User: The target is a cupin domain-containing protein from Actinomycetes: MRKLSLDALARHLAAHAATASSGRSAETVYGGHDHVLRQTLMVLQAGQSTAEHVGPGEATVYILRGRLRVVADQASWDGRGGDLIALPRTRHRIDAVADTVALLTVASY
The starting minibinder is: VTREELEAEFARDDSTDFLDLFMAFFMLELNADPEEYQALQEVAEEAEAKGEKGLSGMTVKELYERYQRRLEEVRRRQ

Here is the predicted structure of the unmutated complex.
């Protein structure tokens, strides 16, 4: 059994993102070669984005704090702290509308 | 896991699994400064020019090595 404080890690990543030239910071919190499930905590300053991707499988993003927008083709979905968004399986990106902390979960077989 | 630790893992990772390749690329992009980001985009463009098969059979280690070589080239152009 393993325990990780996402709140503590989010504070660390936010401090790093505030000084990083990219305004982004992220850390893998679960996963590896022998896991089909992968989880990444990411911090994006307002105005920052992920690159556009077609994901490898099923994915969700849980917003711990802030506000983000998922953009896919001709559609977008907004989320704020407490929201969980199932990501589209098509090409998409994630835009931070405000300073955002989010947990990305990806599963693929 | 720190960025340095993660990159060290990529440098020795023999996996050819697409999920592992995707996650490696994604993590590198999320943490990239502008030059690193440019290098990653150029690696992605090269792979796309070969039609998605450019990544087929590649290990995470090989992806990381291609990225490192391109980063050296990008830095020399600056």
Where do they meet?

Advisor: Binder helix 2 lies across target strands and loops, meeting nonpolar Ala26, Met42 and Pro56 and polar Arg24, His33, Arg38 and His53. All structures and outcomes here are computed predictions, untested by experiment.

User: What does E29D+A32Y do?

Advisor: Binder Glu29, in helix 2, and loop residue Ala32 hydrogen-bond through their backbones to target Arg24; Glu29 also bonds to target His53. Predicted affinity falls sharply against the start, our reference. No reliable pose emerges, but aspartate may be too short to reach His53.

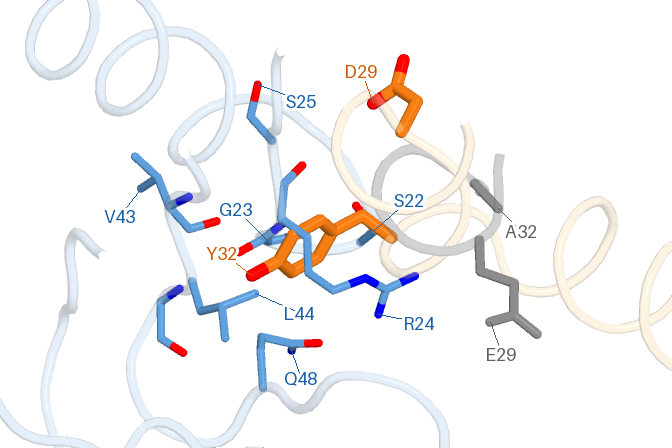
E29D+A32Y overlaid on the reference pose, with old side chains gray, new ones orange and target residues, including Arg24, blue. Dashes in these pictures mark polar contacts in a single prediction; the description keeps to bonds found in a majority of the models.

User: And D13S+L30P?

Advisor: Binder loop residue Asp13 hydrogen-bonds to target His33, while Leu30, in helix 2, rests against target Ala26 and Met42. This mutant is predicted to bind far worse. Its placement is uncertain; proline plausibly distorts the helix.

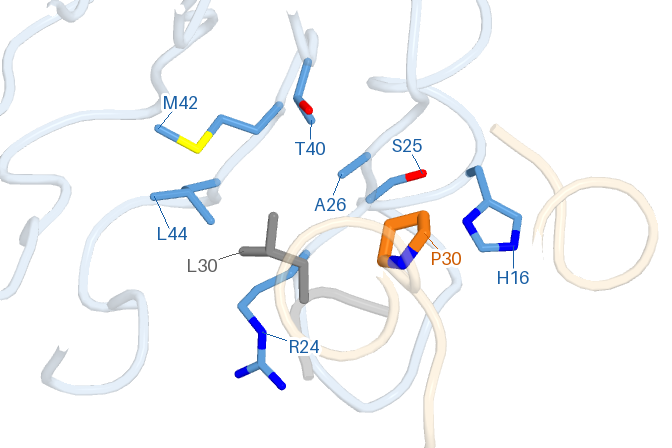
L30P overlaid on the reference pose, near target Ala26 and Met42.

User: What about L30D+N31L?

Advisor: Beside binder Leu30, Asn31 hydrogen-bonds to the backbone of target Ala26. Predicted affinity decreases greatly, with no dependable pose. Burying a charge or losing that bond could be responsible.

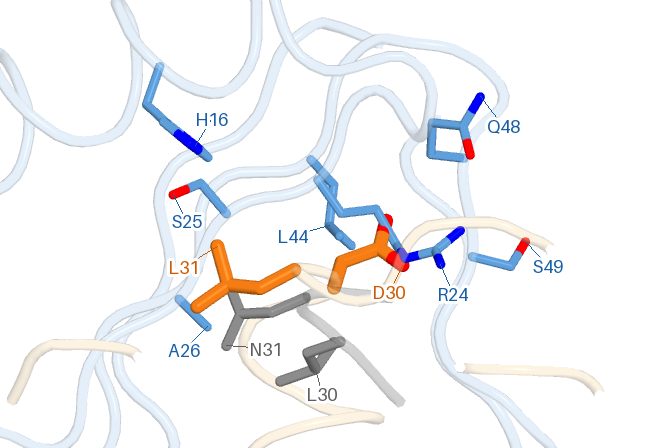
L30D+N31L overlaid on the reference pose, near target Arg24 and Ala26.

User: How does L30P+V74L fare?

Advisor: Binder Leu30 contacts target Met42, whereas Val74, in helix 4, has no lasting partner. The pair is predicted to diminish binding severely. The pose is unresolved, and proline is again the likelier cause.

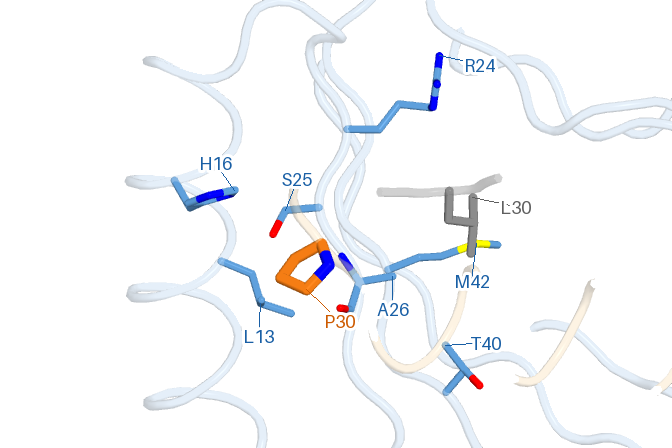
L30P overlaid on the reference pose, beside target Thr40 and Met42.

User: And D17E+A32D?

Advisor: Both are binder loop positions: Asp17 grazes target Arg38, and Ala32 bonds to target Arg24. Predicted affinity falls steeply. Without a trustworthy pose the cause is unclear, though position 32 may need a small side chain.

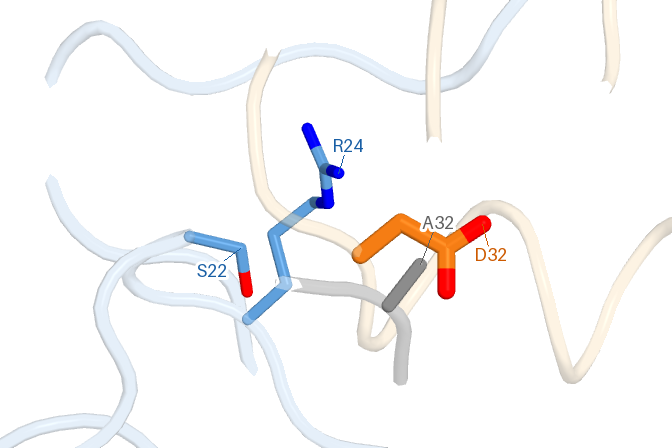
A32D beside target Ser22 and Arg24.

User: What happens with L19A+L30S?

Advisor: Binder Leu19, in helix 2, nestles among target Val36, Arg38, Pro56 and Ser108, while Leu30 covers target Ala26 and Met42. The mutant is predicted to bind much worse and has no clear placement. Shrinking both leucines probably sacrifices hydrophobic packing.

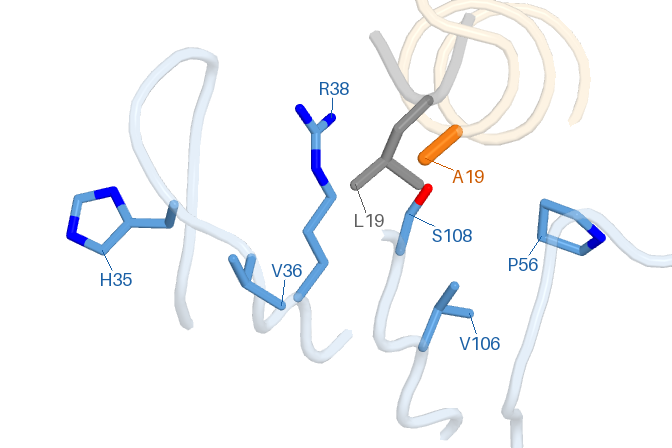
L19A among target Val36, Arg38 and Pro56.

User: What about D13A+D20V?

Advisor: Both binder aspartates touch target His33, and Asp20, in helix 2, forms a salt bridge with target Arg38. Predicted affinity decreases. The pose is uncertain, but neither new side chain can supply those polar interactions.

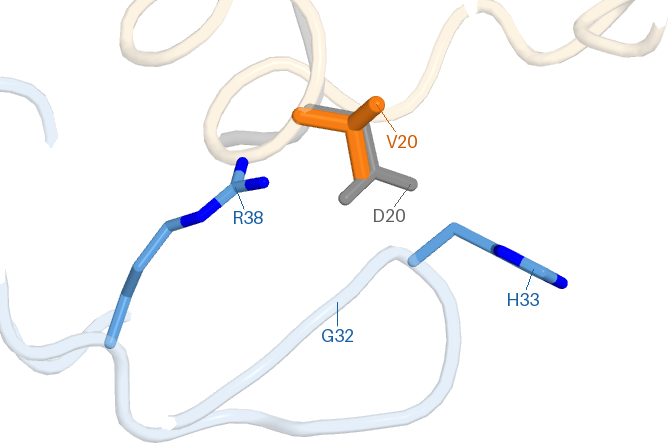
D20V near target His33 and Arg38.

User: And F22Y+E29R?

Advisor: Binder Phe22, in helix 2, lies against target His53, Gly55 and Pro56; Glu29 bonds to target Arg24 and His53. This mutant is predicted to bind worse, without a settled pose. The new arginine may be repelled by Arg24.

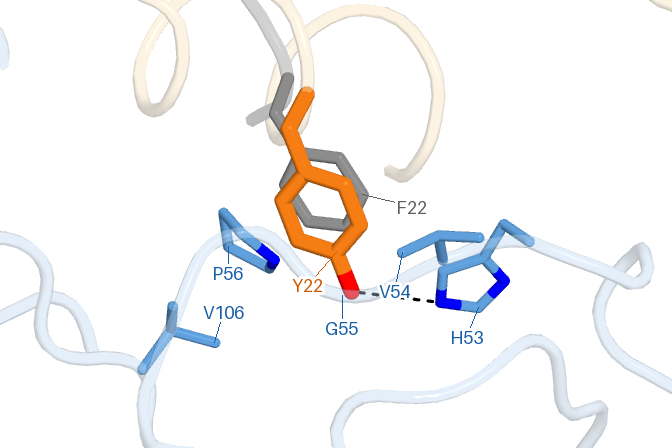
F22Y beside target His53, Gly55 and Pro56.

User: What does D20Q+F26T do?

Advisor: Binder Asp20 pairs with target Arg38, and Phe26, further along helix 2, contacts target His53 and Leu104. Predicted affinity falls. No pose is reliable, but glutamine lacks the charge and threonine suits helices poorly, so either could contribute.

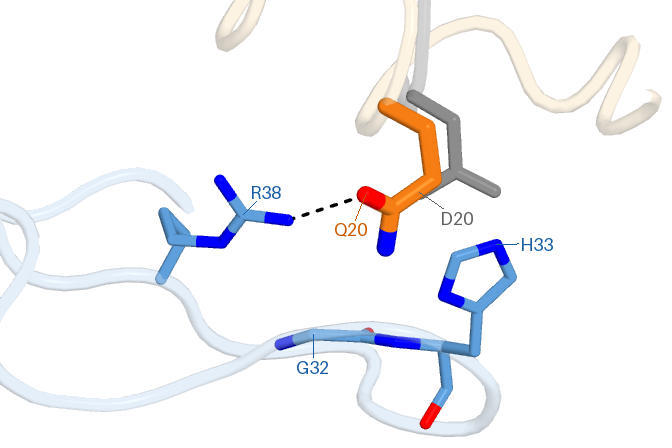
D20Q near target His33 and Arg38.

User: How about F22Y+F26L?

Advisor: Both binder phenylalanines lean on target His53. The pair is predicted to boost binding greatly and becomes the reference. Tyr22 keeps the old ring's contacts, while Leu26 only brushes target His53 and Leu104. Binder Phe25 now meets His53, and Glu29 packs against target Ala51 and bonds to its backbone, although binder Val1 and Leu30 lose backbone bonds to the target. The smaller leucine may let the helix settle differently, but neither edit is isolated. Since tyrosine is tolerated here, E29R looks the likelier problem in F22Y+E29R.

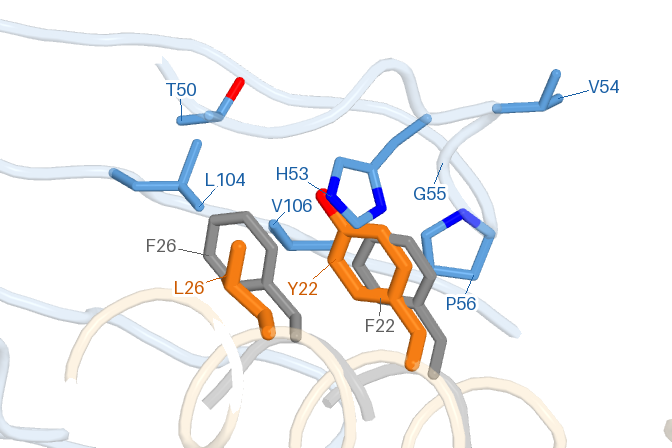
F22Y+F26L around target His53, Pro56 and Leu104.

User: And M27I+P34L?

Advisor: Binder Met27, in helix 2, touches target Ala26 and Glu27; Pro34, in helix 3, has no stable contact. Predicted affinity decreases against the new reference. Ile27 retains both partners and Leu34 skims target Ser21, but the binder loses Asp13 and Phe25 packing and Glu29's bond to target Ala51. Branched isoleucine or the loss of proline may shift the helices.

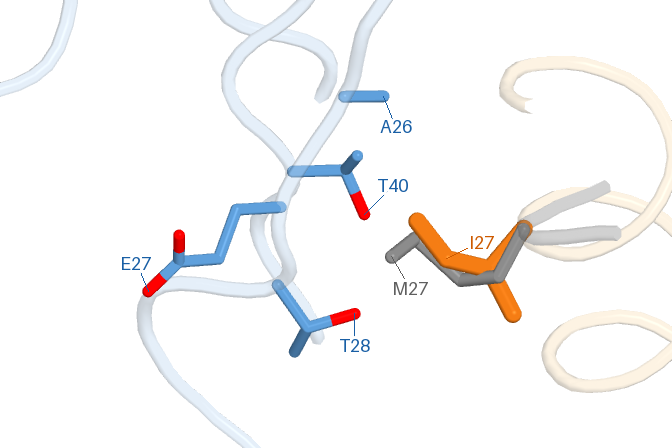
M27I beside target Ala26 and Glu27.

User: What about F18P+Q41M?

Advisor: Binder Phe18, at the start of helix 2, rests on target Pro56, and Gln41, in helix 3, just reaches target Ala51. Predicted affinity rises, making this the reference. Pro18 has little contact with Pro56, but Met41 packs against Ala51 and binder Leu19 gains target Val106. The added nonpolar contact may explain the gain, and a helix's first turn often tolerates proline.

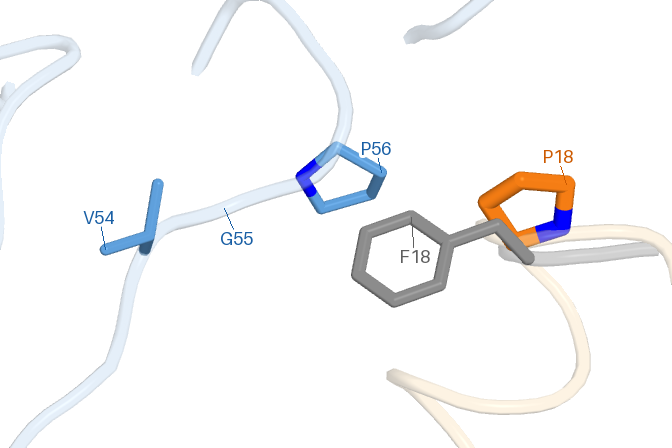
F18P near target Gly55 and Pro56.

User: How does Y22M+E48D fare?

Advisor: Binder Tyr22 covers target His53, Gly55, Pro56 and Val106, while Glu48, in helix 3, forms a salt bridge with target Arg91. The edits are predicted to diminish binding. Met22 keeps only Pro56 and Val106, and the shorter Asp48 loses the bridge. Either the missing ring or the lost charge pair could matter.

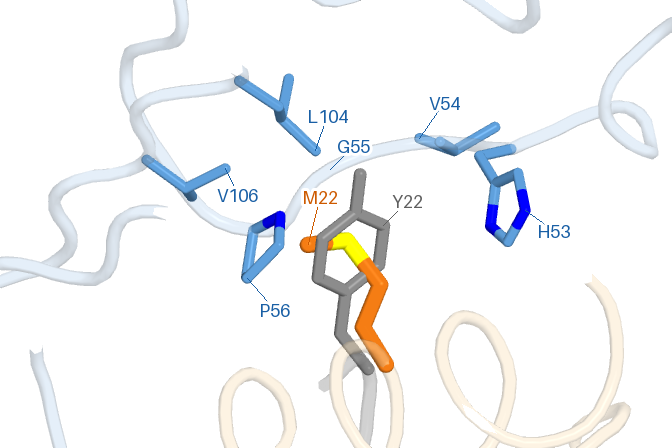
Y22M among target His53, Pro56 and Val106.

User: And D13E+L30H?

Advisor: Binder Asp13 bonds to target His33, and Leu30 sits on target Ala26 and Met42. The mutant is predicted to bind far worse, with no credible pose. Polar histidine probably suits that patch poorly. Every Leu30 replacement fares badly, though always alongside another edit.

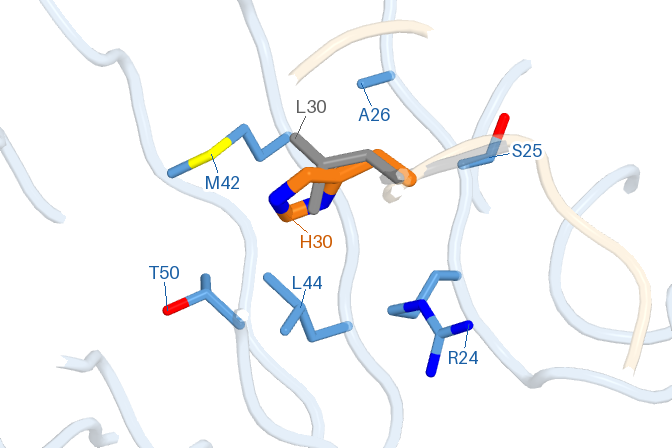
L30H near target Ala26 and Met42.

User: What does L19F+E29Q do?

Advisor: Binder Leu19 fits between target Val36, Pro56 and their neighbors; Glu29 hydrogen-bonds to target Arg24, Ala51 and His53. Predicted affinity falls a long way. Phe19 trades Val36 for target Ala107, and Gln29 loses the bonds to Ala51 and His53, although binder Tyr22 gains one to His53. That network may need a carboxylate, or the ring may be too bulky.

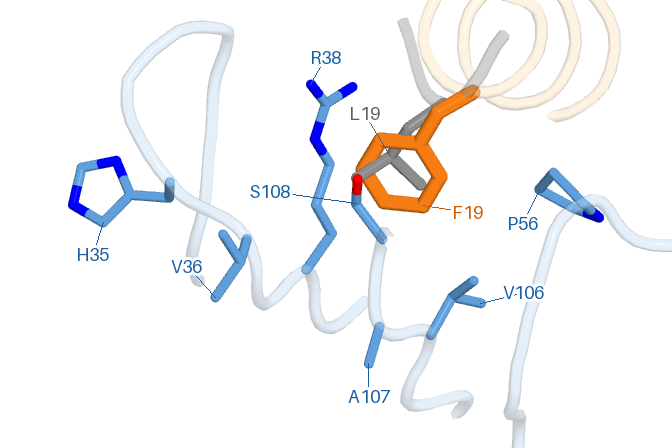
L19F among target Val36, Pro56 and Ala107.

User: What about D33T+Y37Q?

Advisor: Binder loop residue Asp33 lightly touches target Ser21, and Tyr37, in helix 3, lies against target Arg24. Predicted affinity decreases sharply. Thr33 still grazes Ser21, but Gln37 hardly reaches Arg24. Binder Glu29 gains a salt bridge to Arg24 while losing its bond to target His53. The tyrosine ring may hold the arginine in a favorable position.

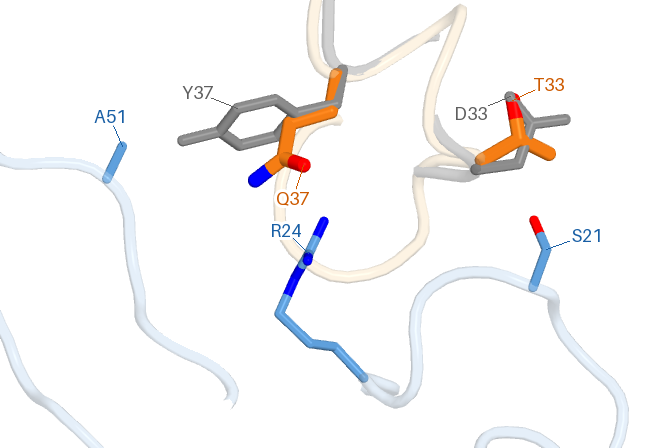
D33T+Y37Q near target Ser21, Arg24 and Ala51.

User: And P18D+A44R?

Advisor: Binder Pro18 brushes target Pro56, while Ala44, in helix 3, has no consistent partner. This mutant is predicted to bind better and becomes the reference. Asp18 remains peripheral, and Arg44 hydrogen-bonds to the backbone of target Glu52. Arginine's reach may help, as may aspartate stabilizing the start of helix 2.

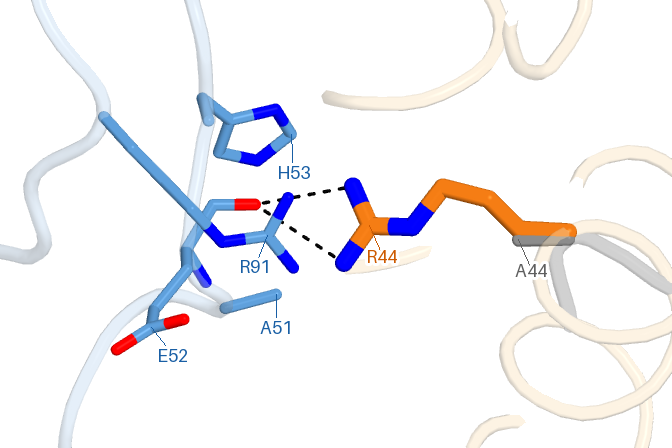
A44R beside target Glu52 and His53.

User: Which design ranks best overall?

Advisor: The one carrying F18D+F22Y+F26L+Q41M+A44R, predicted to bind far better than the start: VTREELEAEFARDDSTDDLDLYMAFLMLELNADPEEYQALMEVREEAEAKGEKGLSGMTVKELYERYQRRLEEVRRRQ

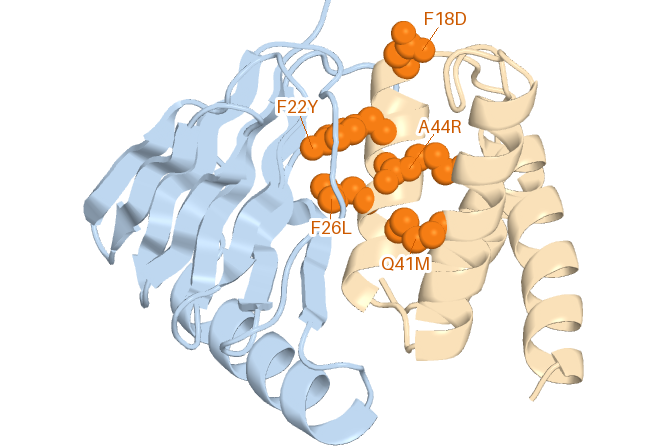
The whole complex, with the target pale blue, the binder pale orange and side chains differing from the start as orange spheres.

User: What does this target want from a binder?

Advisor: The predictions favor a helix with a nonpolar face: binder Leu19 against target Pro56 and Val106, an aromatic residue at 22 beside target His53, Met27 on target Ala26, and Leu30 on target Met42. Leucine at 26 works alongside Tyr22.

Around that face they favor acids, with binder Asp13 and Asp20 at target His33, Asp20 also at target Arg38, and Glu29 at target Ala51 and His53. Helix 3 extends the interface through aromatic Tyr37, nonpolar Met41 and long, hydrogen-bonding Arg44, which meet target Arg24, Ala51 and Glu52 respectively.

Because the edits come in pairs, individual preferences remain inferences. The predictions argue against proline or polar residues at binder position 30, resizing Leu19, enlarging Ala32, replacing those acids, and removing the rings at 22 and 37.